Interviewer: One glutamine on a target helix lies against two aromatic rings of the starting nanobody. The target is a VWFA domain-containing protein from Candidatus Kaiserbacteria, possibly just one domain of it, and both chains are numbered sequentially.

Target: MRIPSIRAMLLGIALIAIATPAPATQPLRKEPVDLLLCLAADVSRSVNFERFRLQRNGYAEALVDKRVLQAISSGPHRRIGVTYIEWAGILQQKTVVEWTIIDGFDSAQHLVEQLVEMPRPFTGKTAIGTAIESCLQALYEAPYDAERKTVDVSGDGANNDGRAPSDARNDAVREGVVVNGLPILTPLALSRHPNHTHPPGGLEKYYRDNVIAGTGAFVVVAEDHQSFSAAIVKKMIAEIAMR

Starting nanobody: EVQLVESGGGLVQPGGSLRLSCAASGRTLDLLTMAWFRQAPGQEREFVAGIYRYGRFKLYADSVRGRFTNSRDNSKNTLYLQMNSLRAEDTAVYYCAAKEATPRDNSFLEEDFDYWGQGTLVTVSS

Modelled complex:
Amino acid sequence: MRIPSIRAMLLGIALIAIATPAPATQPLRKEPVDLLLCLAADVSRSVNFERFRLQRNGYAEALVDKRVLQAISSGPHRRIGVTYIEWAGILQQKTVVEWTIIDGFDSAQHLVEQLVEMPRPFTGKTAIGTAIESCLQALYEAPYDAERKTVDVSGDGANNDGRAPSDARNDAVREGVVVNGLPILTPLALSRHPNHTHPPGGLEKYYRDNVIAGTGAFVVVAEDHQSFSAAIVKKMIAEIAMR
Amino acid sequence: EVQLVESGGGLVQPGGSLRLSCAASGRTLDLLTMAWFRQAPGQEREFVAGIYRYGRFKLYADSVRGRFTNSRDNSKNTLYLQMNSLRAEDTAVYYCAAKEATPRDNSFLEEDFDYWGQGTLVTVSS
């Protein structure tokens, strides 16, 4: 009788099964920050030269404001990542300042110097939905890790180009991104395009209903371009301090 | 050097469909921002559709939104434009365009694109 033992065949298979897997390569970890903040500023045709300068100067002043810097230093990582995008029509989306860590006055001042030196990129229509998408793209490509990711949209009129803001904000929610709004009001007597600056129910309601999204999303109103600086400071403090 | 070659143009009836291809060489698609432009006779060249380097975010002209779909296949290094519900107004030469994908240059303005294909003709006619 020459029936081979079943045990001999099983031992051969078992020896092959003990090969150890190769060591897993560890992914490179991105540097952690408390917040990734994409600032999206409206530079559409309704934003004239004087209003454009007030917006840029308002962002510059807010980024070096003691209260903003104190909010930044109060987080677990004591720093945030900021990018600044200027937008108008669907083709007109410009990263004016690339992702930069702010961890104090010196880093904030360096960012401000880049911001104020850049030329105005364009003028055009008002594509709020596309501006949100541009920020989602920037957040996806950000070289830092954060639990909180926020799009901060400022503008003086309703969407009149490209995708609806309500559709774009739904994409933000699916990405775990909060969208906050800063409607900049125009006195009716001074508006050249009242249907744009004064949509049904007003621009503040328009932002609440169509633009902002996500848990804890909010609107801060600038009563005019002259008050933009104070409004953006309040807004940034709230965005940064939410822990 | 980046080279772009379009294909898939032709004659199609109104309401029909056509798929354009743009084969890229000299650079992988994940280093490029890419777009489709078109030019009808006697018209300026116009933006049709754009796609960022990773294919996640896409942009469409209002005249084609909901009818055209931009996509890419990184394994074939090829950009696609699926054109559905075609109209006579869609008759044009279609160009594939590309530029280096950088954080500072996220616009789709025609003058920002460095690399262009030679174009493929699409004719929508009864």

How do they meet?

Designer: All structures and outcomes here are computed, with no experiment behind them. That glutamine is Gln137, and the rings are Tyr52 and Phe57 in the nanobody's CDR2 loop. CDR3 runs along the target strand carrying Gln93 and Thr95, while framework residues reach the target's Ile90 and Leu91.

Interviewer: What does Phe57Tyr do?

Designer: It is predicted to be neutral. The ring still rests on target Leu136 and Gln137, and the added hydroxyl hydrogen-bonds to Glu175. That bond may only replace one to water. The starting sequence remains the working design.

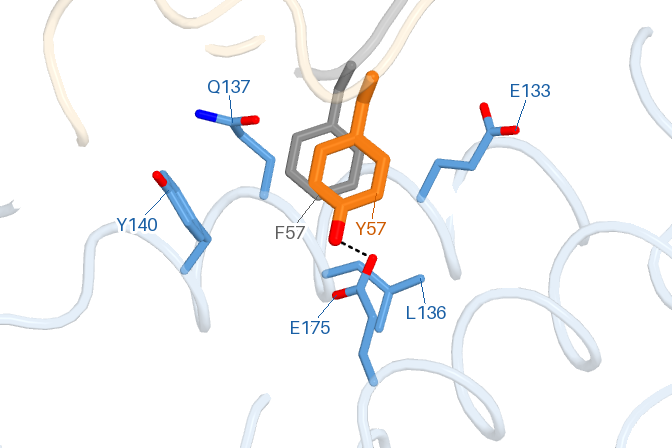
Phe57Tyr near target Leu136, Gln137 and Glu175, with the old side chain gray, the new one orange and target residues blue. These views use one predicted model apiece and draw its polar contacts as dashes; the description keeps to bonds found in a majority of the models.

Interviewer: And Tyr52Ile?

Designer: This mutant is predicted to weaken binding. Tyrosine lies against target Gln137, whereas isoleucine yields no reliable model of the complex. Branching so close to the backbone may fit poorly here.

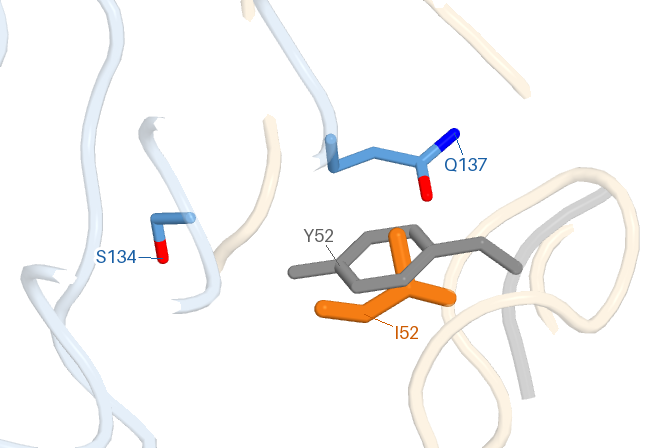
Tyr52Ile beside target Ser134 and Gln137.

Interviewer: What about Tyr52Phe?

Designer: The score is essentially unchanged, so tyrosine stays. The ring keeps its contact with target Gln137, suggesting that the hydroxyl adds little.

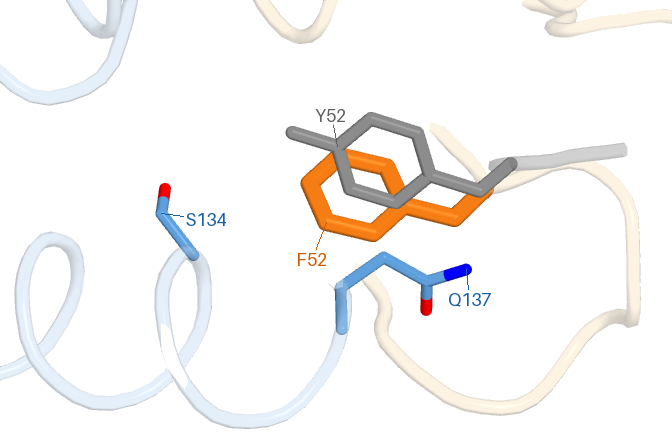
Tyr52Phe with target Ser134 and Gln137.

Interviewer: And Tyr52Asn?

Designer: That is superior by the score and becomes the working design. Asparagine only grazes target Gln137, but the binder's Arg56 gains hydrogen bonds to that glutamine and to the backbone of target Leu136, although CDR3 loses hydrogen bonds to the strand. Removing the ring may let CDR2 settle differently against the helix.

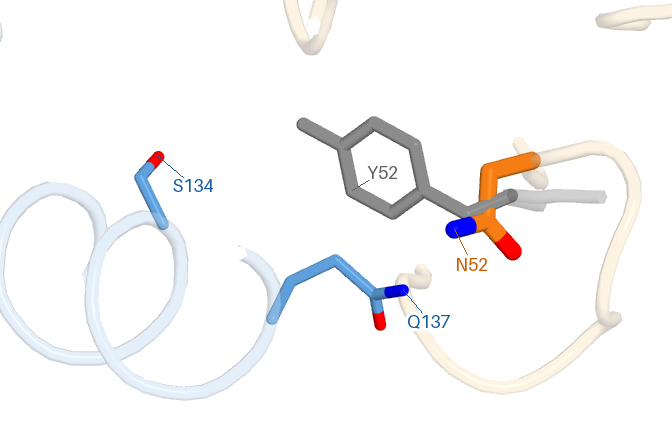
Tyr52Asn near target Ser134 and Gln137.

Interviewer: How does Tyr54Leu fare, also in CDR2?

Designer: The prediction is neutral, and it is not kept. Tyrosine touches target Glu141, and leucine touches both Glu141 and Tyr140, while the binder's Arg56 loses its bond to Leu136. An aromatic ring seems dispensable at 54.

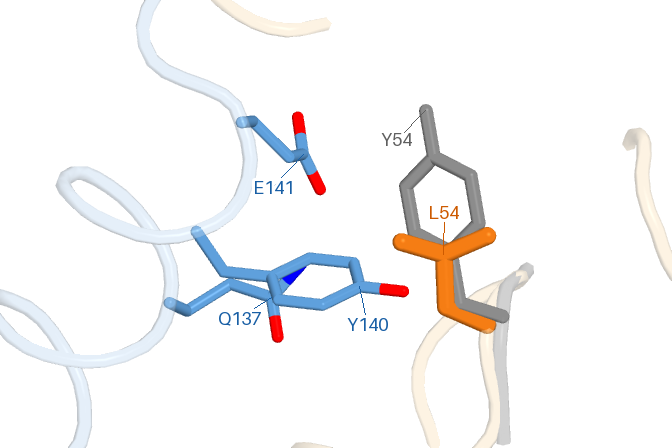
Tyr54Leu with target Gln137, Tyr140 and Glu141.

Interviewer: What happens with Tyr54Trp and Phe57Val together?

Designer: The pair is predicted to be strongly deleterious. In the working design, Tyr54 meets target Glu141 and Phe57 covers Glu133, Ser134 and Gln137, but the mutant has no dependable placement. Tryptophan could crowd the helix, or valine could leave it uncovered. Neither edit can be singled out.

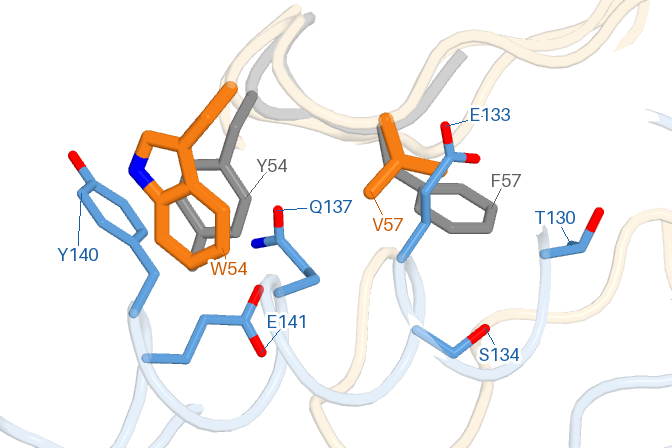
Tyr54Trp and Phe57Val along target Glu133, Ser134, Gln137, Tyr140 and Glu141.

Interviewer: And Arg56Lys?

Designer: It is far inferior by the score. Arginine forms a salt bridge with target Glu175, lies against Tyr140 and hydrogen-bonds to Gln137 and the Leu136 backbone. With lysine, the model cannot place the nanobody with confidence. Charge alone appears insufficient, perhaps because arginine's flat guanidinium group can serve several partners at once.

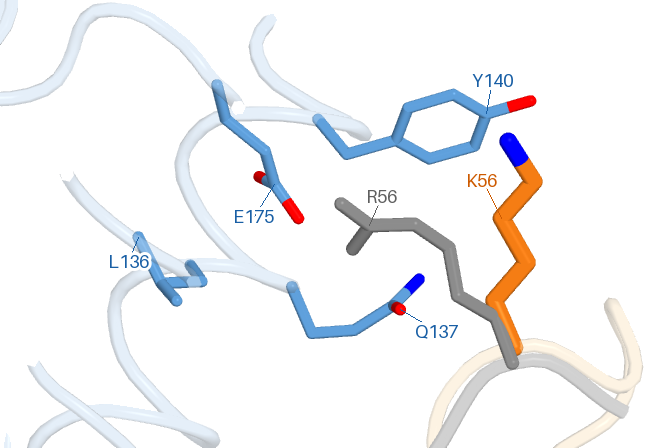
Arg56Lys among target Leu136, Gln137, Tyr140 and Glu175.

Interviewer: In CDR3, what does Asn106Tyr do?

Designer: It is predicted to strengthen binding, and joins Asn52 in the working design. Asparagine merely brushes target Gln93, Ser134 and Gln137. Tyrosine fits against Ile85, Ser134, Gln137 and Ala138, and hydrogen-bonds to Glu141 and the Ala138 backbone. The ring seems to fill a space between strand and helix.

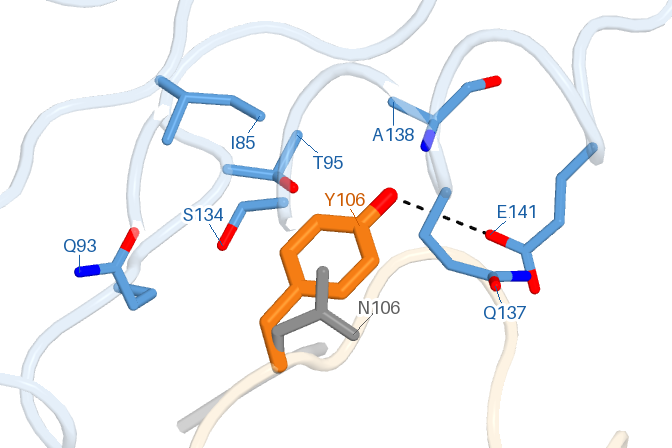
Asn106Tyr with target Ile85, Gln93, Ser134, Gln137, Ala138 and Glu141.

Interviewer: And its neighbor, Ser107Thr?

Designer: That is predicted to be neutral, so serine stays. Serine has only faint contact with target Leu91 and Gln93, and threonine meets Lys94 instead, to no evident advantage.

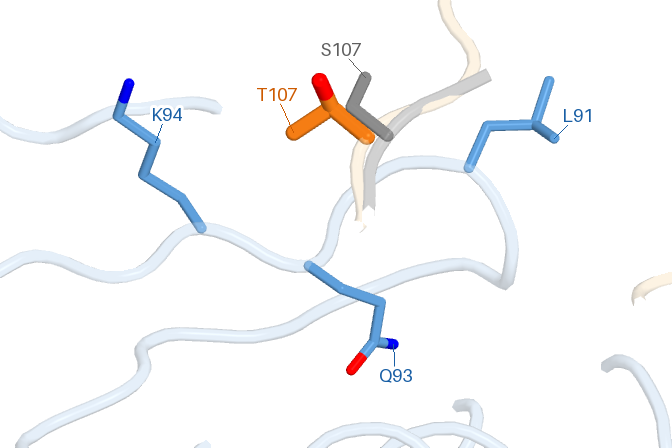
Ser107Thr beside target Leu91, Gln93 and Lys94.

Interviewer: What about Tyr106Arg?

Designer: Predicted binding weakens sharply. Arginine makes a salt bridge with target Glu141 and a hydrogen bond to Thr95, but gives up the ring's contacts with Ile85 and Gln137. A flexible, charged chain is probably a poor filler for this partly nonpolar space.

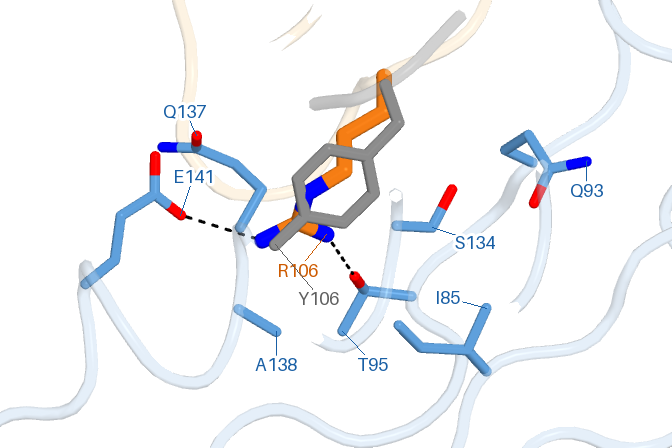
Tyr106Arg with target Ile85, Thr95, Gln137 and Glu141.

Interviewer: And Phe108Trp, further along CDR3?

Designer: By the score, it is much inferior. Phenylalanine scarcely reaches target Leu91, while tryptophan gains side-chain contact and a backbone hydrogen bond there. However, the binder's Arg56 loses hold of target Gln137, and Phe57 leaves Ser134. The larger ring may shift the nanobody at CDR2's expense.

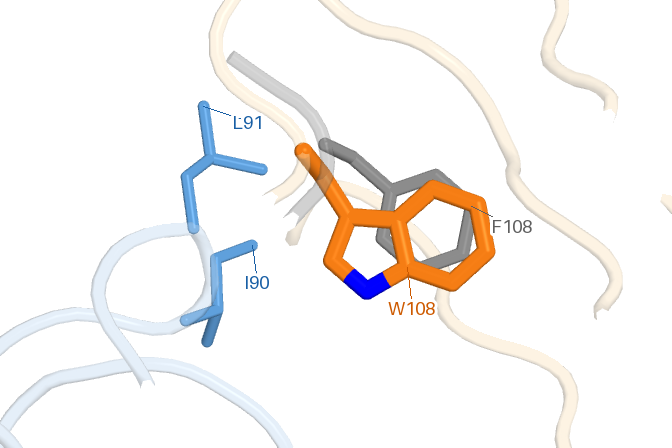
Phe108Trp near target Ile90 and Leu91.

Interviewer: How does Arg56Trp compare?

Designer: It is predicted to be severely deleterious, and no convincing complex emerges. Tryptophan offers a flat surface but cannot replace the salt bridge to target Glu175. Taken with lysine, this suggests that the position needs both arginine's charge and its shape.

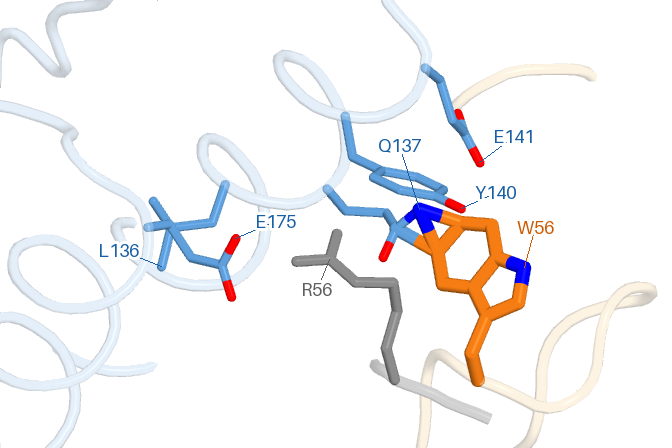
Arg56Trp with target Gln137, Tyr140 and Glu175.

Interviewer: And Leu59Phe, at the end of CDR2?

Designer: This mutant is predicted to weaken binding greatly. Leucine rests on target Thr130, and phenylalanine leaves the whole arrangement uncertain. The ring may be too bulky, though one small contact hardly explains so large a drop.

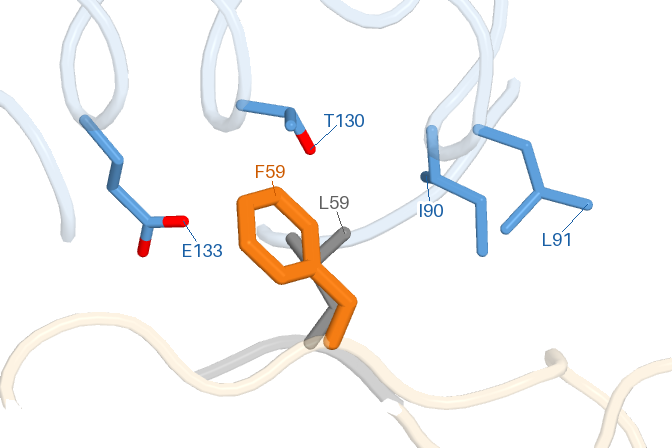
Leu59Phe near target Ile90, Leu91, Thr130 and Glu133.

Interviewer: What does Tyr106Asp do?

Designer: It is far inferior by the score. Aspartate makes just a hydrogen bond to target Thr95, with all the ring's packing gone, and the binder's Arg104 loses its backbone bonds to Thr95 and Glu141. A short acid probably leaves the space empty and sits uneasily near the target's Glu141.

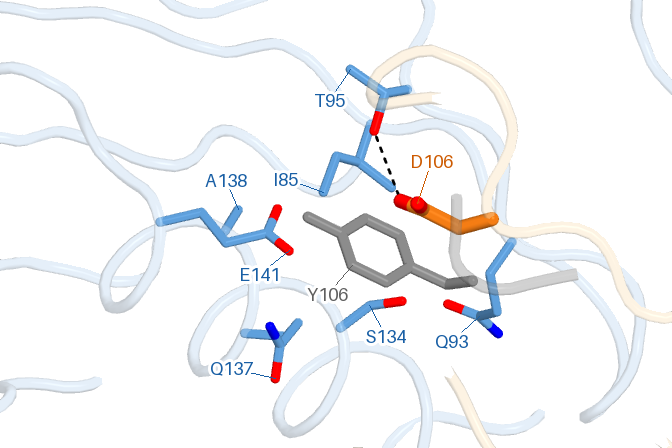
Tyr106Asp with target Ile85, Thr95, Ala138 and Glu141.

Interviewer: And Tyr54Asp combined with Tyr106Phe?

Designer: Together they are predicted to be beneficial, and both enter the working design. Asp54 trades tyrosine's contacts with target Tyr140 and Glu141 for a hydrogen bond to Gln137, despite the like charge of Glu141 nearby. Phe106 gives up the hydroxyl's bonds but keeps the packing and adds target Gln93. Meanwhile the binder's Arg104 gains a salt bridge to Glu141, and Asn52 loses a hydrogen bond to Gln137. The gain cannot be assigned to either edit alone.

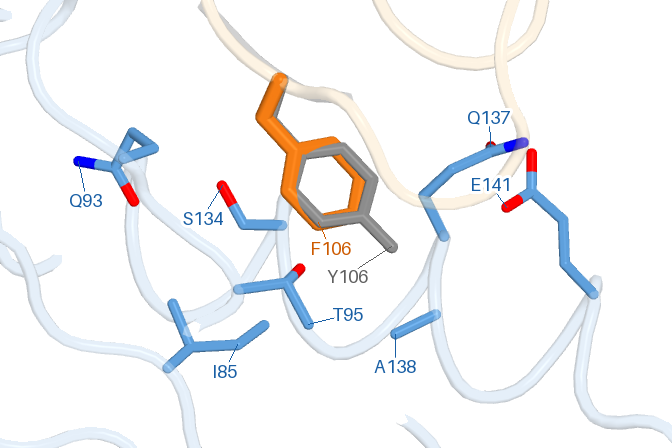
Tyr106Phe with target Ile85, Gln93, Ser134, Gln137, Ala138 and Glu141.

Interviewer: What about Phe106His?

Designer: Binding is predicted to be much weaker. Histidine keeps most of the contacts and hydrogen-bonds to the backbone of target Ser134, but no longer reaches Ile85. The binder's Arg104 also loses contacts with Ala138 and Glu141. Both tyrosine and phenylalanine touch the target's Ile85, so a smaller, more polar ring may simply fall short.

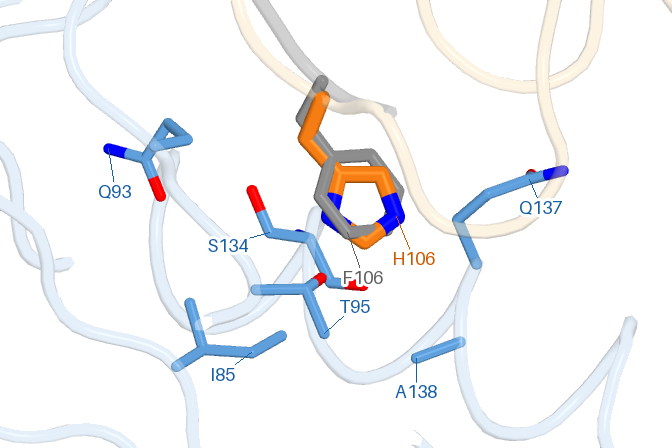
Phe106His with target Ile85, Gln93, Ser134, Gln137 and Ala138.

Interviewer: And Asp54Gly?

Designer: That mutant is inferior by the score, so aspartate stays. The hydrogen bond to target Gln137 disappears, glycine makes no lasting contact, and the binder's Arg104 loosens from Glu98 and Glu141. Removing a possible charge repulsion does not compensate. A side chain here may help steady the loop on the helix.

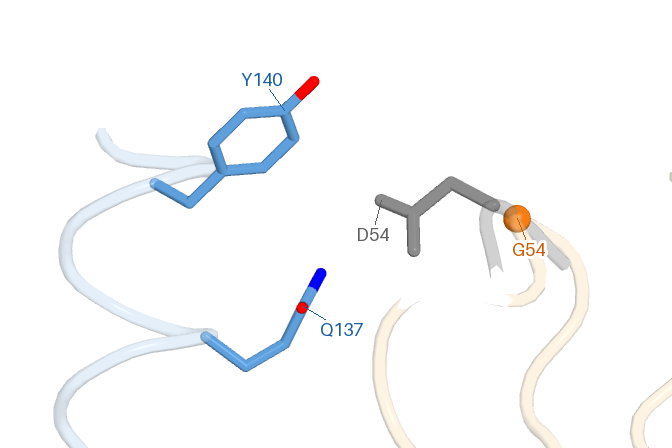
Asp54Gly near target Gln137 and Tyr140.

Interviewer: Which design comes out best overall?

Designer: The one carrying Tyr52Asn, Tyr54Asp and Asn106Phe relative to the start. It is far superior to the starting nanobody by the score, and its interface is predicted with confidence.

Final nanobody: EVQLVESGGGLVQPGGSLRLSCAASGRTLDLLTMAWFRQAPGQEREFVAGINRDGRFKLYADSVRGRFTNSRDNSKNTLYLQMNSLRAEDTAVYYCAAKEATPRDFSFLEEDFDYWGQGTLVTVSS

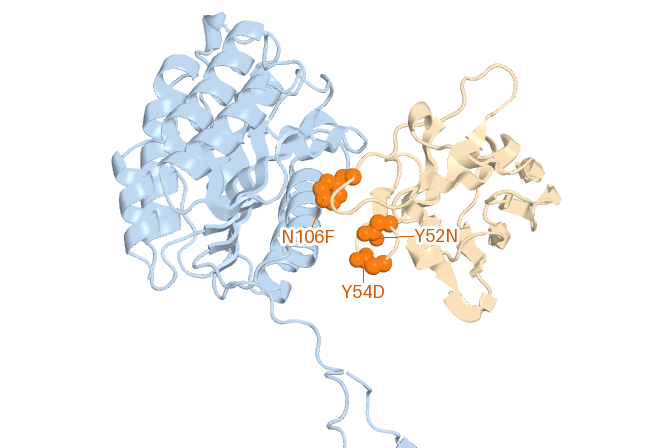
The whole final complex, with the target pale blue, the binder pale orange and the side chains that differ from the start as orange spheres.

Interviewer: What does this target want from a binder?

Designer: The predictions favor surrounding its Gln137. In CDR2, that means arginine at 56, bonding to the glutamine and pairing with target Glu175, and an aromatic ring at 57 lying along the helix. Asparagine is preferred at 52. Position 54 accepts varied side chains, with aspartate favored in the company of Phe106.

In CDR3, they favor phenylalanine or tyrosine at 106, spanning from target Ile85 to Ala138. Arg104 pairs with the target's Glu98 and Glu141, and Phe47 and Leu109 cover its Leu91, though no edit probes those three binder positions.

They disfavor a charged residue or histidine at 106, lysine or tryptophan at 56, isoleucine at 52, glycine at 54, and added bulk at 59 or 108. In these models, a new hydrogen bond or salt bridge is no bargain when it costs the packing at 106 or CDR2's hold on the helix.